Review of a two-helix minibinder against L-dopachrome isomerase

The binder covers a shallow, mostly loop-built surface on bacterial L-dopachrome isomerase. One side is a loop rich in glycine, lysine and proline, with a tyrosine nearby; the other is the chain's end, where a tryptophan and a leucine offer greasy contact and exposed backbone offers hydrogen bonds. Two binder helices lie across it. Structures and outcomes alike are computed, the binding effects being predictions scored on model-built interfaces, with nothing measured.

Target sequence: MPFVRLETSATLTDDVRRKLCASLSQAAAKGLGKPEQYVMTSVIPSVMSMSGTPAPAAFVDLRSIGGLSPAVNRALAKAIGGIVQETLNIPGERIFLNFTDVSGTNWGWQGSTLG

Starting binder sequence: SLRRRERAAEQMQRDYEATFREKAREAAESGEGPEEQYQWARRNYLLARRLLRRFLARVRRARRAQ

In the starting model, the binder's helix 1 sets Arg5, Ala8, Ala9, Met12, Asp15, Tyr16 and Thr19 along a path from the target's Gln110 and Trp109 to its Tyr38, Pro35 and Lys34. Helix 2 adds Trp40, Asn44, Leu47, Leu51, Phe55 and Arg58, running from the target's Val72 and Leu32 to its C-terminal residues.

1. The first candidate carries M12Y + D15Y + T19Y, all on helix 1. In the starting design, Met12 packs against the target's Met1, Tyr38 and Trp109, and its backbone hydrogen-bonds to Tyr38; Asp15 touches Pro35 and hydrogen-bonds to Tyr38; Thr19 rests on Lys34 and Pro35. The candidate is predicted to bind much more weakly, so the start stays the best design so far. The model finds no reliable placement for the three tyrosines. Three bulky rings may be too much for one helix face, though the mutations cannot be separated.

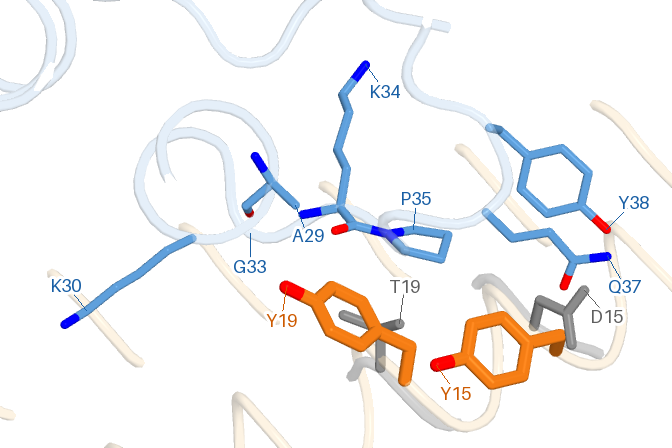
D15Y and T19Y, laid onto the earlier design's pose, near the target's Lys34, Pro35 and Tyr38, with old side chains gray, new ones orange and target residues blue. Dashes in these pictures mark polar contacts in a single prediction; the text goes by what most predictions agree on, which may be fewer bonds.

2. Next comes Y16W + L47E. Helix 1's Tyr16 hydrogen-bonds to the backbone of the target's Met1 and packs against Lys34, Pro35 and Tyr38; helix 2's Leu47 packs against Ile65. Predicted binding is essentially unchanged, and the start is kept. Trp16 still covers Lys34 and Pro35 but drops the bond to Met1, while Glu47 has no lasting contact. The likely reading is that Leu47's small greasy contact contributes little here.

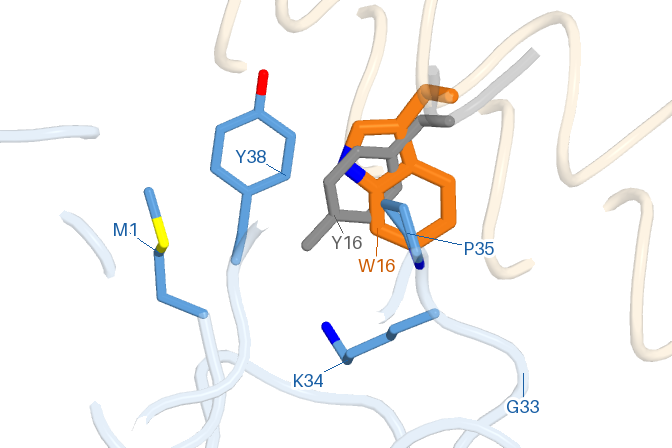
Y16W beside the target's Met1, Lys34, Pro35 and Tyr38.

3. This candidate pairs Y16W with N44P. Tyr16 has the contacts just described; Asn44, on helix 2, hydrogen-bonds to the backbone of the target's Leu32 and packs against Lys34. The pair comes out far behind in the prediction, and the start is retained. Neither new residue settles into a trustworthy position. Since Y16W is tolerated in the previous candidate, N44P is the likelier problem in this background: proline cannot replace asparagine's side-chain hydrogen bond.

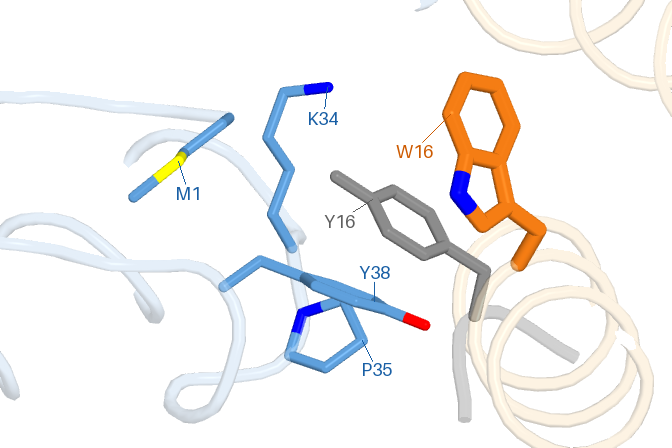
Y16W beside the target's Met1, Lys34, Pro35 and Tyr38.

4. Y16W + W40F + L47E adds a helix 2 mutation to the pair from the second candidate. Trp40 packs against the target's Ser69 and Val72; Tyr16 and Leu47 begin with their original contacts. The candidate ranks about level with the start, which remains the best design so far. Phe40 shifts to Leu32 and Val72, Trp16 stays on Lys34 and Pro35, and Glu47 only grazes the Ile65 region. A smaller aromatic ring apparently still suits this greasy patch.

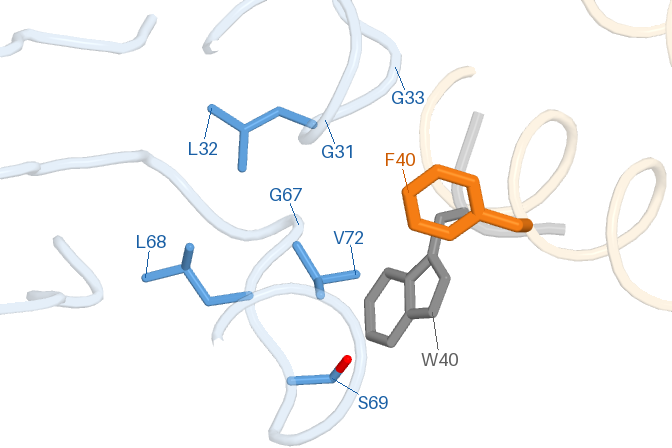
W40F beside the target's Leu32, Ser69 and Val72.

5. R5Y + L51W changes both helices. Arg5 packs against the target's Gln110 and hydrogen-bonds to its backbone; Leu51 packs against Leu114. Predicted binding is greatly reduced, and the start carries on. Neither aromatic residue has a dependable modelled position. Tryptophan is much larger than leucine and may not fit beside Leu114, but the loss of Arg5 could matter as much.

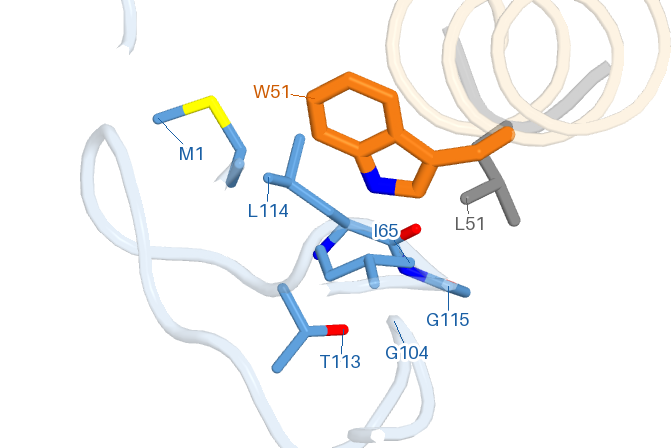
L51W, laid onto the earlier design's pose, near the target's Ile65, Leu114 and Gly115.

6. T19F + W40F + A41Y works around the target's glycine-rich loop. Thr19 packs against Lys34 and Pro35, Trp40 against Ser69 and Val72, and Ala41, on helix 2, only brushes Gly33. This candidate is predicted to bind more tightly and becomes the best design so far. Phe19 now reaches Gly33 as well as Lys34 and Pro35, Phe40 lies on Leu32 and Gly33, and Tyr41 packs on Gly33. Asp15 gains a hydrogen bond to Gln37, while the hydrogen bonds from Met12 and Tyr16 disappear. Aromatic cover over a loop with little side chain of its own plausibly helps, but the gain belongs to the trio.

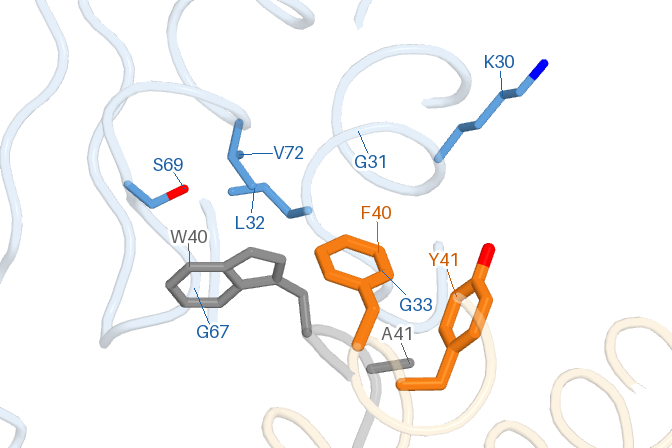
W40F and A41Y around the target's Leu32, Gly33 and Val72.

7. N44G + L51V trims two helix 2 side chains. Asn44 hydrogen-bonds to the backbone of the target's Leu32, and Leu51 packs against Leu114. The candidate ranks worse, so the design with Phe19, Phe40 and Tyr41 stays in front. Gly44 has no lasting contact, whereas Val51 still meets Leu114. Losing asparagine's polar side chain is one plausible cost; the smaller valine may be another.

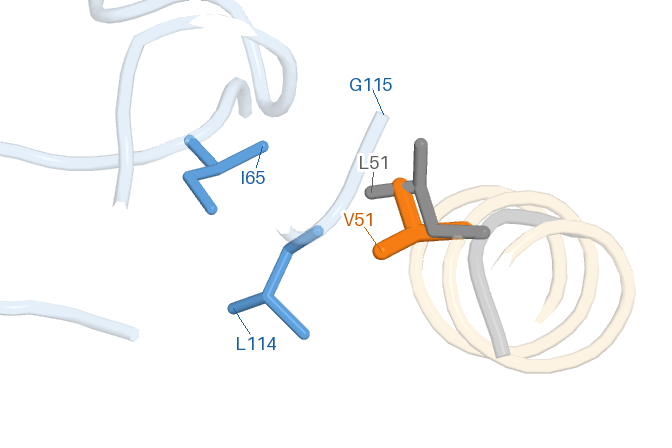
L51V beside the target's Ile65, Leu114 and Gly115.

8. A9R + R58L affects both sides of the target's C-terminal region. Ala9, on helix 1, packs against Trp109; Arg58, on helix 2, hydrogen-bonds to the backbone of Thr113 and Gly115. The prediction puts this candidate far behind, and the best design so far does not change. Neither replacement is placed reliably. Leucine cannot make Arg58's side-chain hydrogen bonds, and a long charged arginine is a poor stand-in for alanine against Trp109; either could be responsible.

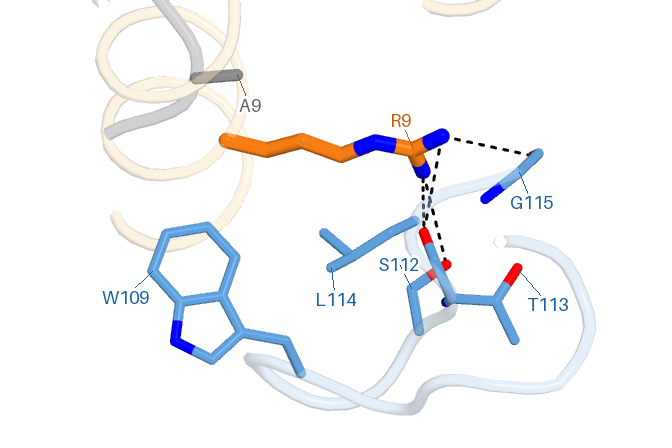
A9R near the target's Trp109, Thr113 and Leu114.

9. A8G + F55L reduces contact with the target's Trp109 from both helices. Ala8 packs against Trp109 and Gln110; Phe55 covers Trp109, Gln110 and Ser112. Predicted binding holds about steady, and the existing best is kept. Gly8 now only skims Trp109, Leu55 has slight contact with Thr113 and Leu114, and neighboring Ala9 loses its hold on Trp109. The contacts suggest a loss that the prediction does not show, and nothing in them explains why.

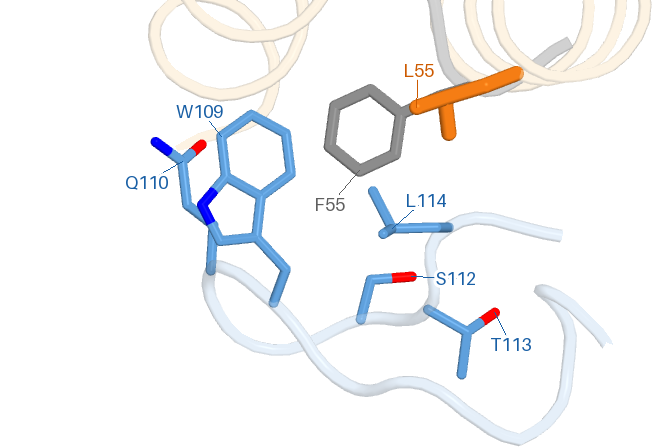
F55L beside the target's Trp109, Gln110 and Leu114.

10. D15Q + F19H makes two changes on helix 1. Asp15 hydrogen-bonds to the target's Gln37 and Tyr38 and packs against both; Phe19 covers Gly33, Lys34 and Pro35. The candidate comes out behind in the prediction, leaving the best design so far in place. Gln15 still packs against Gln37 and Tyr38 but loses the hydrogen bonds, and His19 no longer reaches Gly33. A more polar ring at 19 and a neutral side chain at 15 both look less suitable, though their shares are unknown.

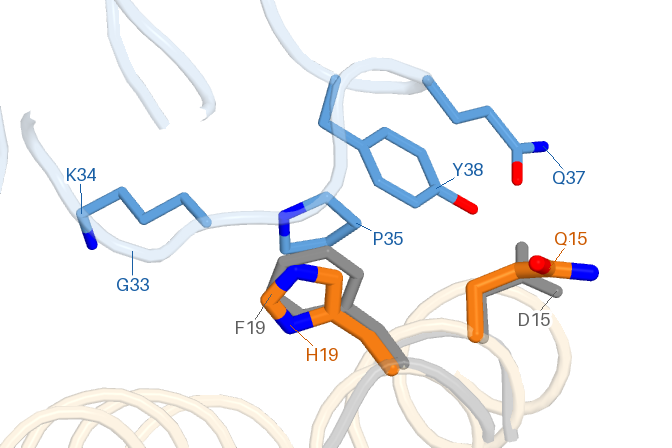
D15Q and F19H near the target's Lys34, Pro35, Gln37 and Tyr38.

11. R5K + Q11E + L51G combines two helix 1 mutations with one on helix 2. Arg5 packs against the target's Gln110 and hydrogen-bonds to its backbone, Gln11 only grazes Tyr38, and Leu51 packs against Leu114. The candidate is predicted to bind far more weakly and is set aside. None of the new residues has a dependable position. Glycine has no side chain to cover Leu114, a likely contributor, but the other two mutations cannot be cleared.

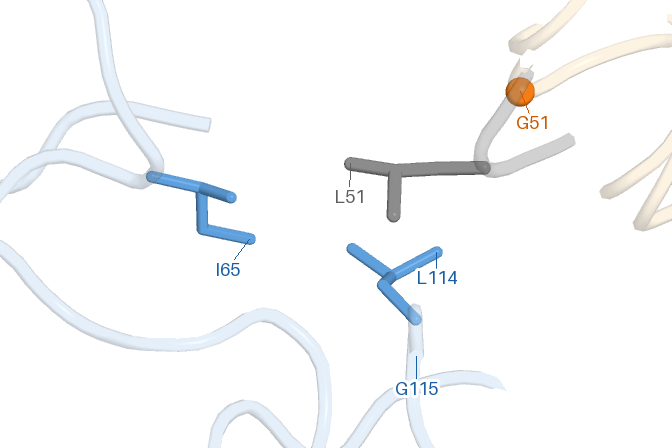
L51G, laid onto the earlier design's pose, near the target's Ile65, Leu114 and Gly115.

12. Y16W + A48M returns to position 16 in the improved background. Tyr16 now packs against the target's Pro35 and Tyr38; Ala48, on helix 2, has no lasting contact. The candidate ranks better and takes over as the best design so far. Trp16 covers Lys34, Pro35 and Tyr38, Met48 packs against Leu114, and Asn44 gains a hydrogen bond to the backbone of Gly33. The added greasy surface probably helps, although the pair shares the credit.

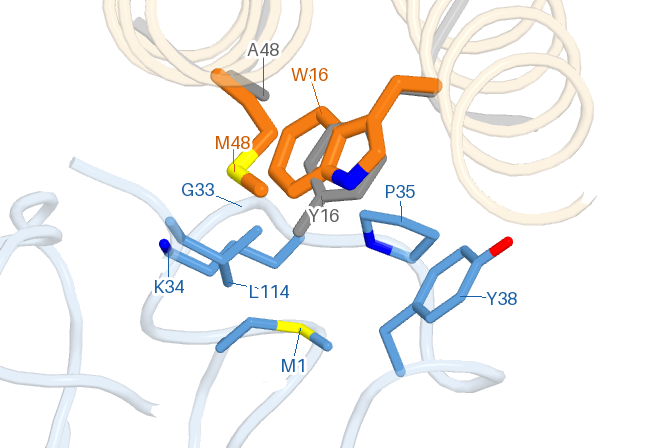
Y16W and A48M near the target's Lys34, Pro35, Tyr38 and Leu114.

13. R5Q + A9L sits on helix 1. Arg5 packs against the target's Gln110 and hydrogen-bonds to its backbone; Ala9 packs against Trp109. Predicted binding is reduced, and the design with Trp16 and Met48 is retained. Gln5 keeps both of Arg5's contacts and Leu9 still meets Trp109, but Phe55 shifts from Gln110 toward Ser112, Thr113 and Leu114, Met48 leaves Leu114, and Asn44 loses its bond to Gly33. The larger leucine may be crowding the interface.

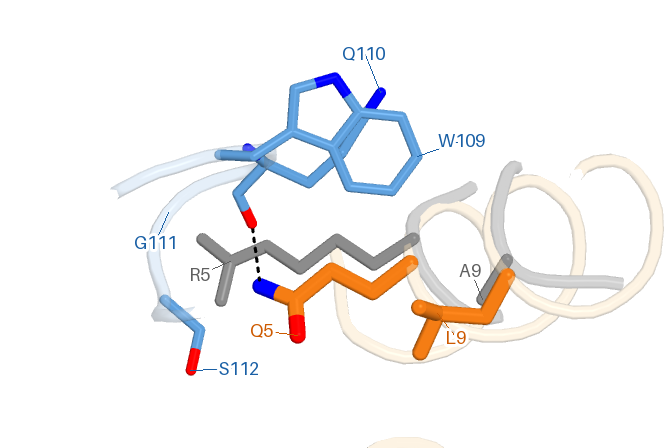
R5Q and A9L beside the target's Trp109 and Gln110.

14. F19E + L47F + F55M alters both ends of the interface. Phe19 covers the target's Gly33, Lys34 and Pro35, Leu47 packs against Ile65, and Phe55 covers Trp109 and Gln110. The result is a much weaker predicted binder, and the best design so far stands. Glu19 keeps only Pro35 and Met55 only Trp109, while Phe47 touches Ile65 and Gly66. Swapping a greasy ring for a charged side chain at 19 is a likely cost, but not an isolated one.

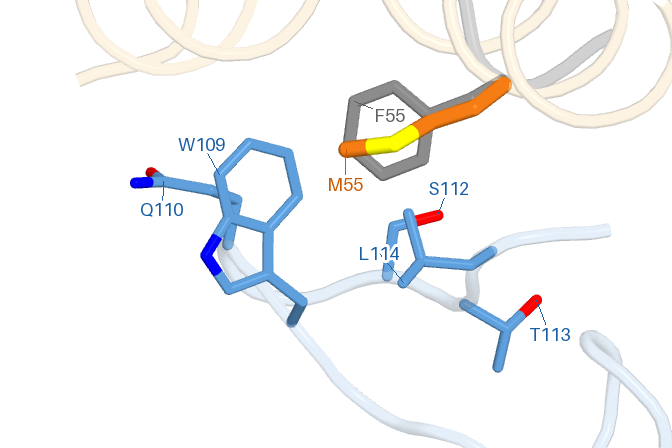
F55M beside the target's Trp109, Gln110 and Leu114.

15. R21E + N44P reverses a charge on helix 1 and brings proline back to helix 2. Arg21 has no lasting target contact; Asn44 hydrogen-bonds to the backbone of the target's Leu32 and Gly33. The candidate comes out ahead in the prediction and becomes the best design so far. Glu21 also stays clear of the target, while Pro44 gives up the hydrogen bonds and packs against Lys34. These contacts do not explain the gain, nor do they show which mutation supplies it.

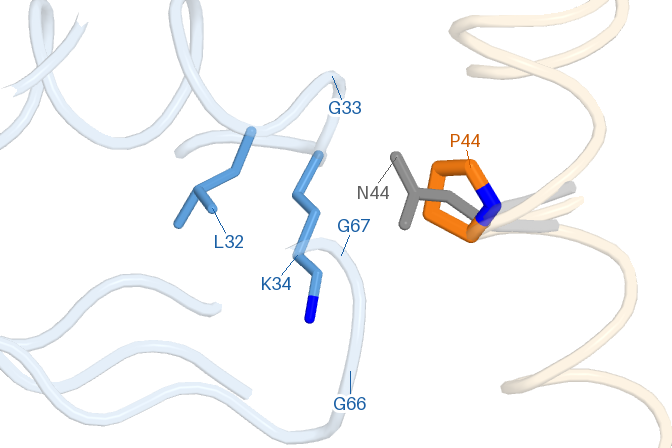
N44P beside the target's Leu32, Gly33 and Lys34.

16. R5Q + L51I makes one conservative change on each helix. Arg5 packs against the target's Gln110 and hydrogen-bonds to its backbone; Leu51 packs against Leu114. The candidate is predicted to bind about as well as its parent, which is therefore kept. Gln5 preserves both contacts with Gln110, and Ile51 still packs against Leu114. Similar polarity at 5 and similar greasy bulk at 51 fit the flat outcome.

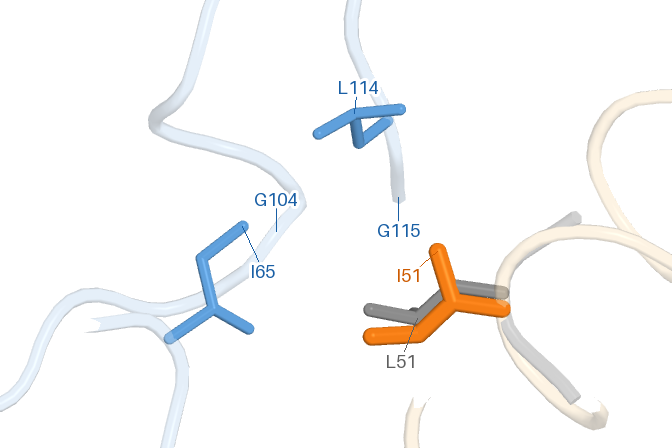
L51I beside the target's Ile65, Leu114 and Gly115.

The overall best is the design from the fifteenth candidate, which combines Y16W, T19F, R21E, W40F, A41Y, N44P and A48M. It is predicted to bind far more tightly than the start.

Final binder sequence: SLRRRERAAEQMQRDWEAFFEEKAREAAESGEGPEEQYQFYRRPYLLMRRLLRRFLARVRRARRAQ

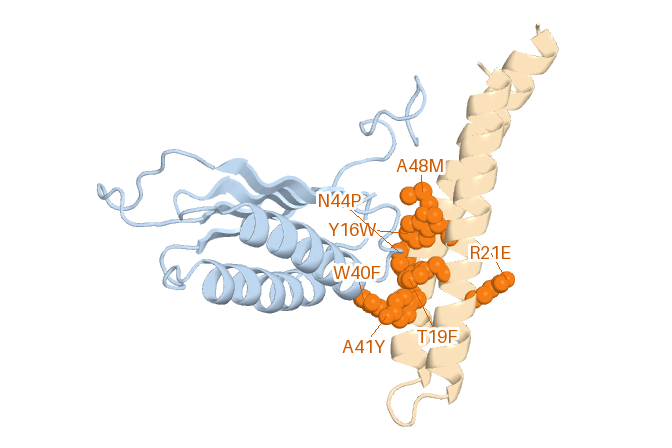
The whole final complex, with the target pale blue, the binder pale orange and the side chains that differ from the start shown as orange spheres.

What this target wants from a binder

Around the target's Gly33, Lys34 and Pro35, the predictions favor aromatic cover from binder positions 16, 19, 40 and 41. Phenylalanine at 19 appears in a winning trio, while histidine and glutamate there appear in losing combinations. Tyrosine at 19 also fails, but alongside two other new tyrosines. Tryptophan at 16 is neutral in some company and part of a gain in other company.

Near the target's Gln37 and Tyr38, an acidic Asp15 is the safer choice, since both replacements tried occur in weaker candidates. Beside Trp109, small Ala9 is best left alone: arginine and leucine both accompany losses, and the later neutral result with R5Q makes A9L the likelier fault in its pair. Position 55 is less clear, with leucine tolerated and methionine present in a poor triple.

Against the target's Leu114, position 51 suits a medium-sized greasy side chain. Leucine and isoleucine are predicted to be comparable; valine, glycine and tryptophan all come with losses, though never alone. Polar Arg5 or Gln5 can serve the backbone of Gln110, and Arg58 is worth keeping for the backbone of Thr113 and Gly115.

Position 47 tolerates glutamate in the early background, so it seems a minor contact. Position 44 depends on its surroundings: proline accompanies a large loss early and a gain later, so a mutation that fails in one background can merit another try in a better one.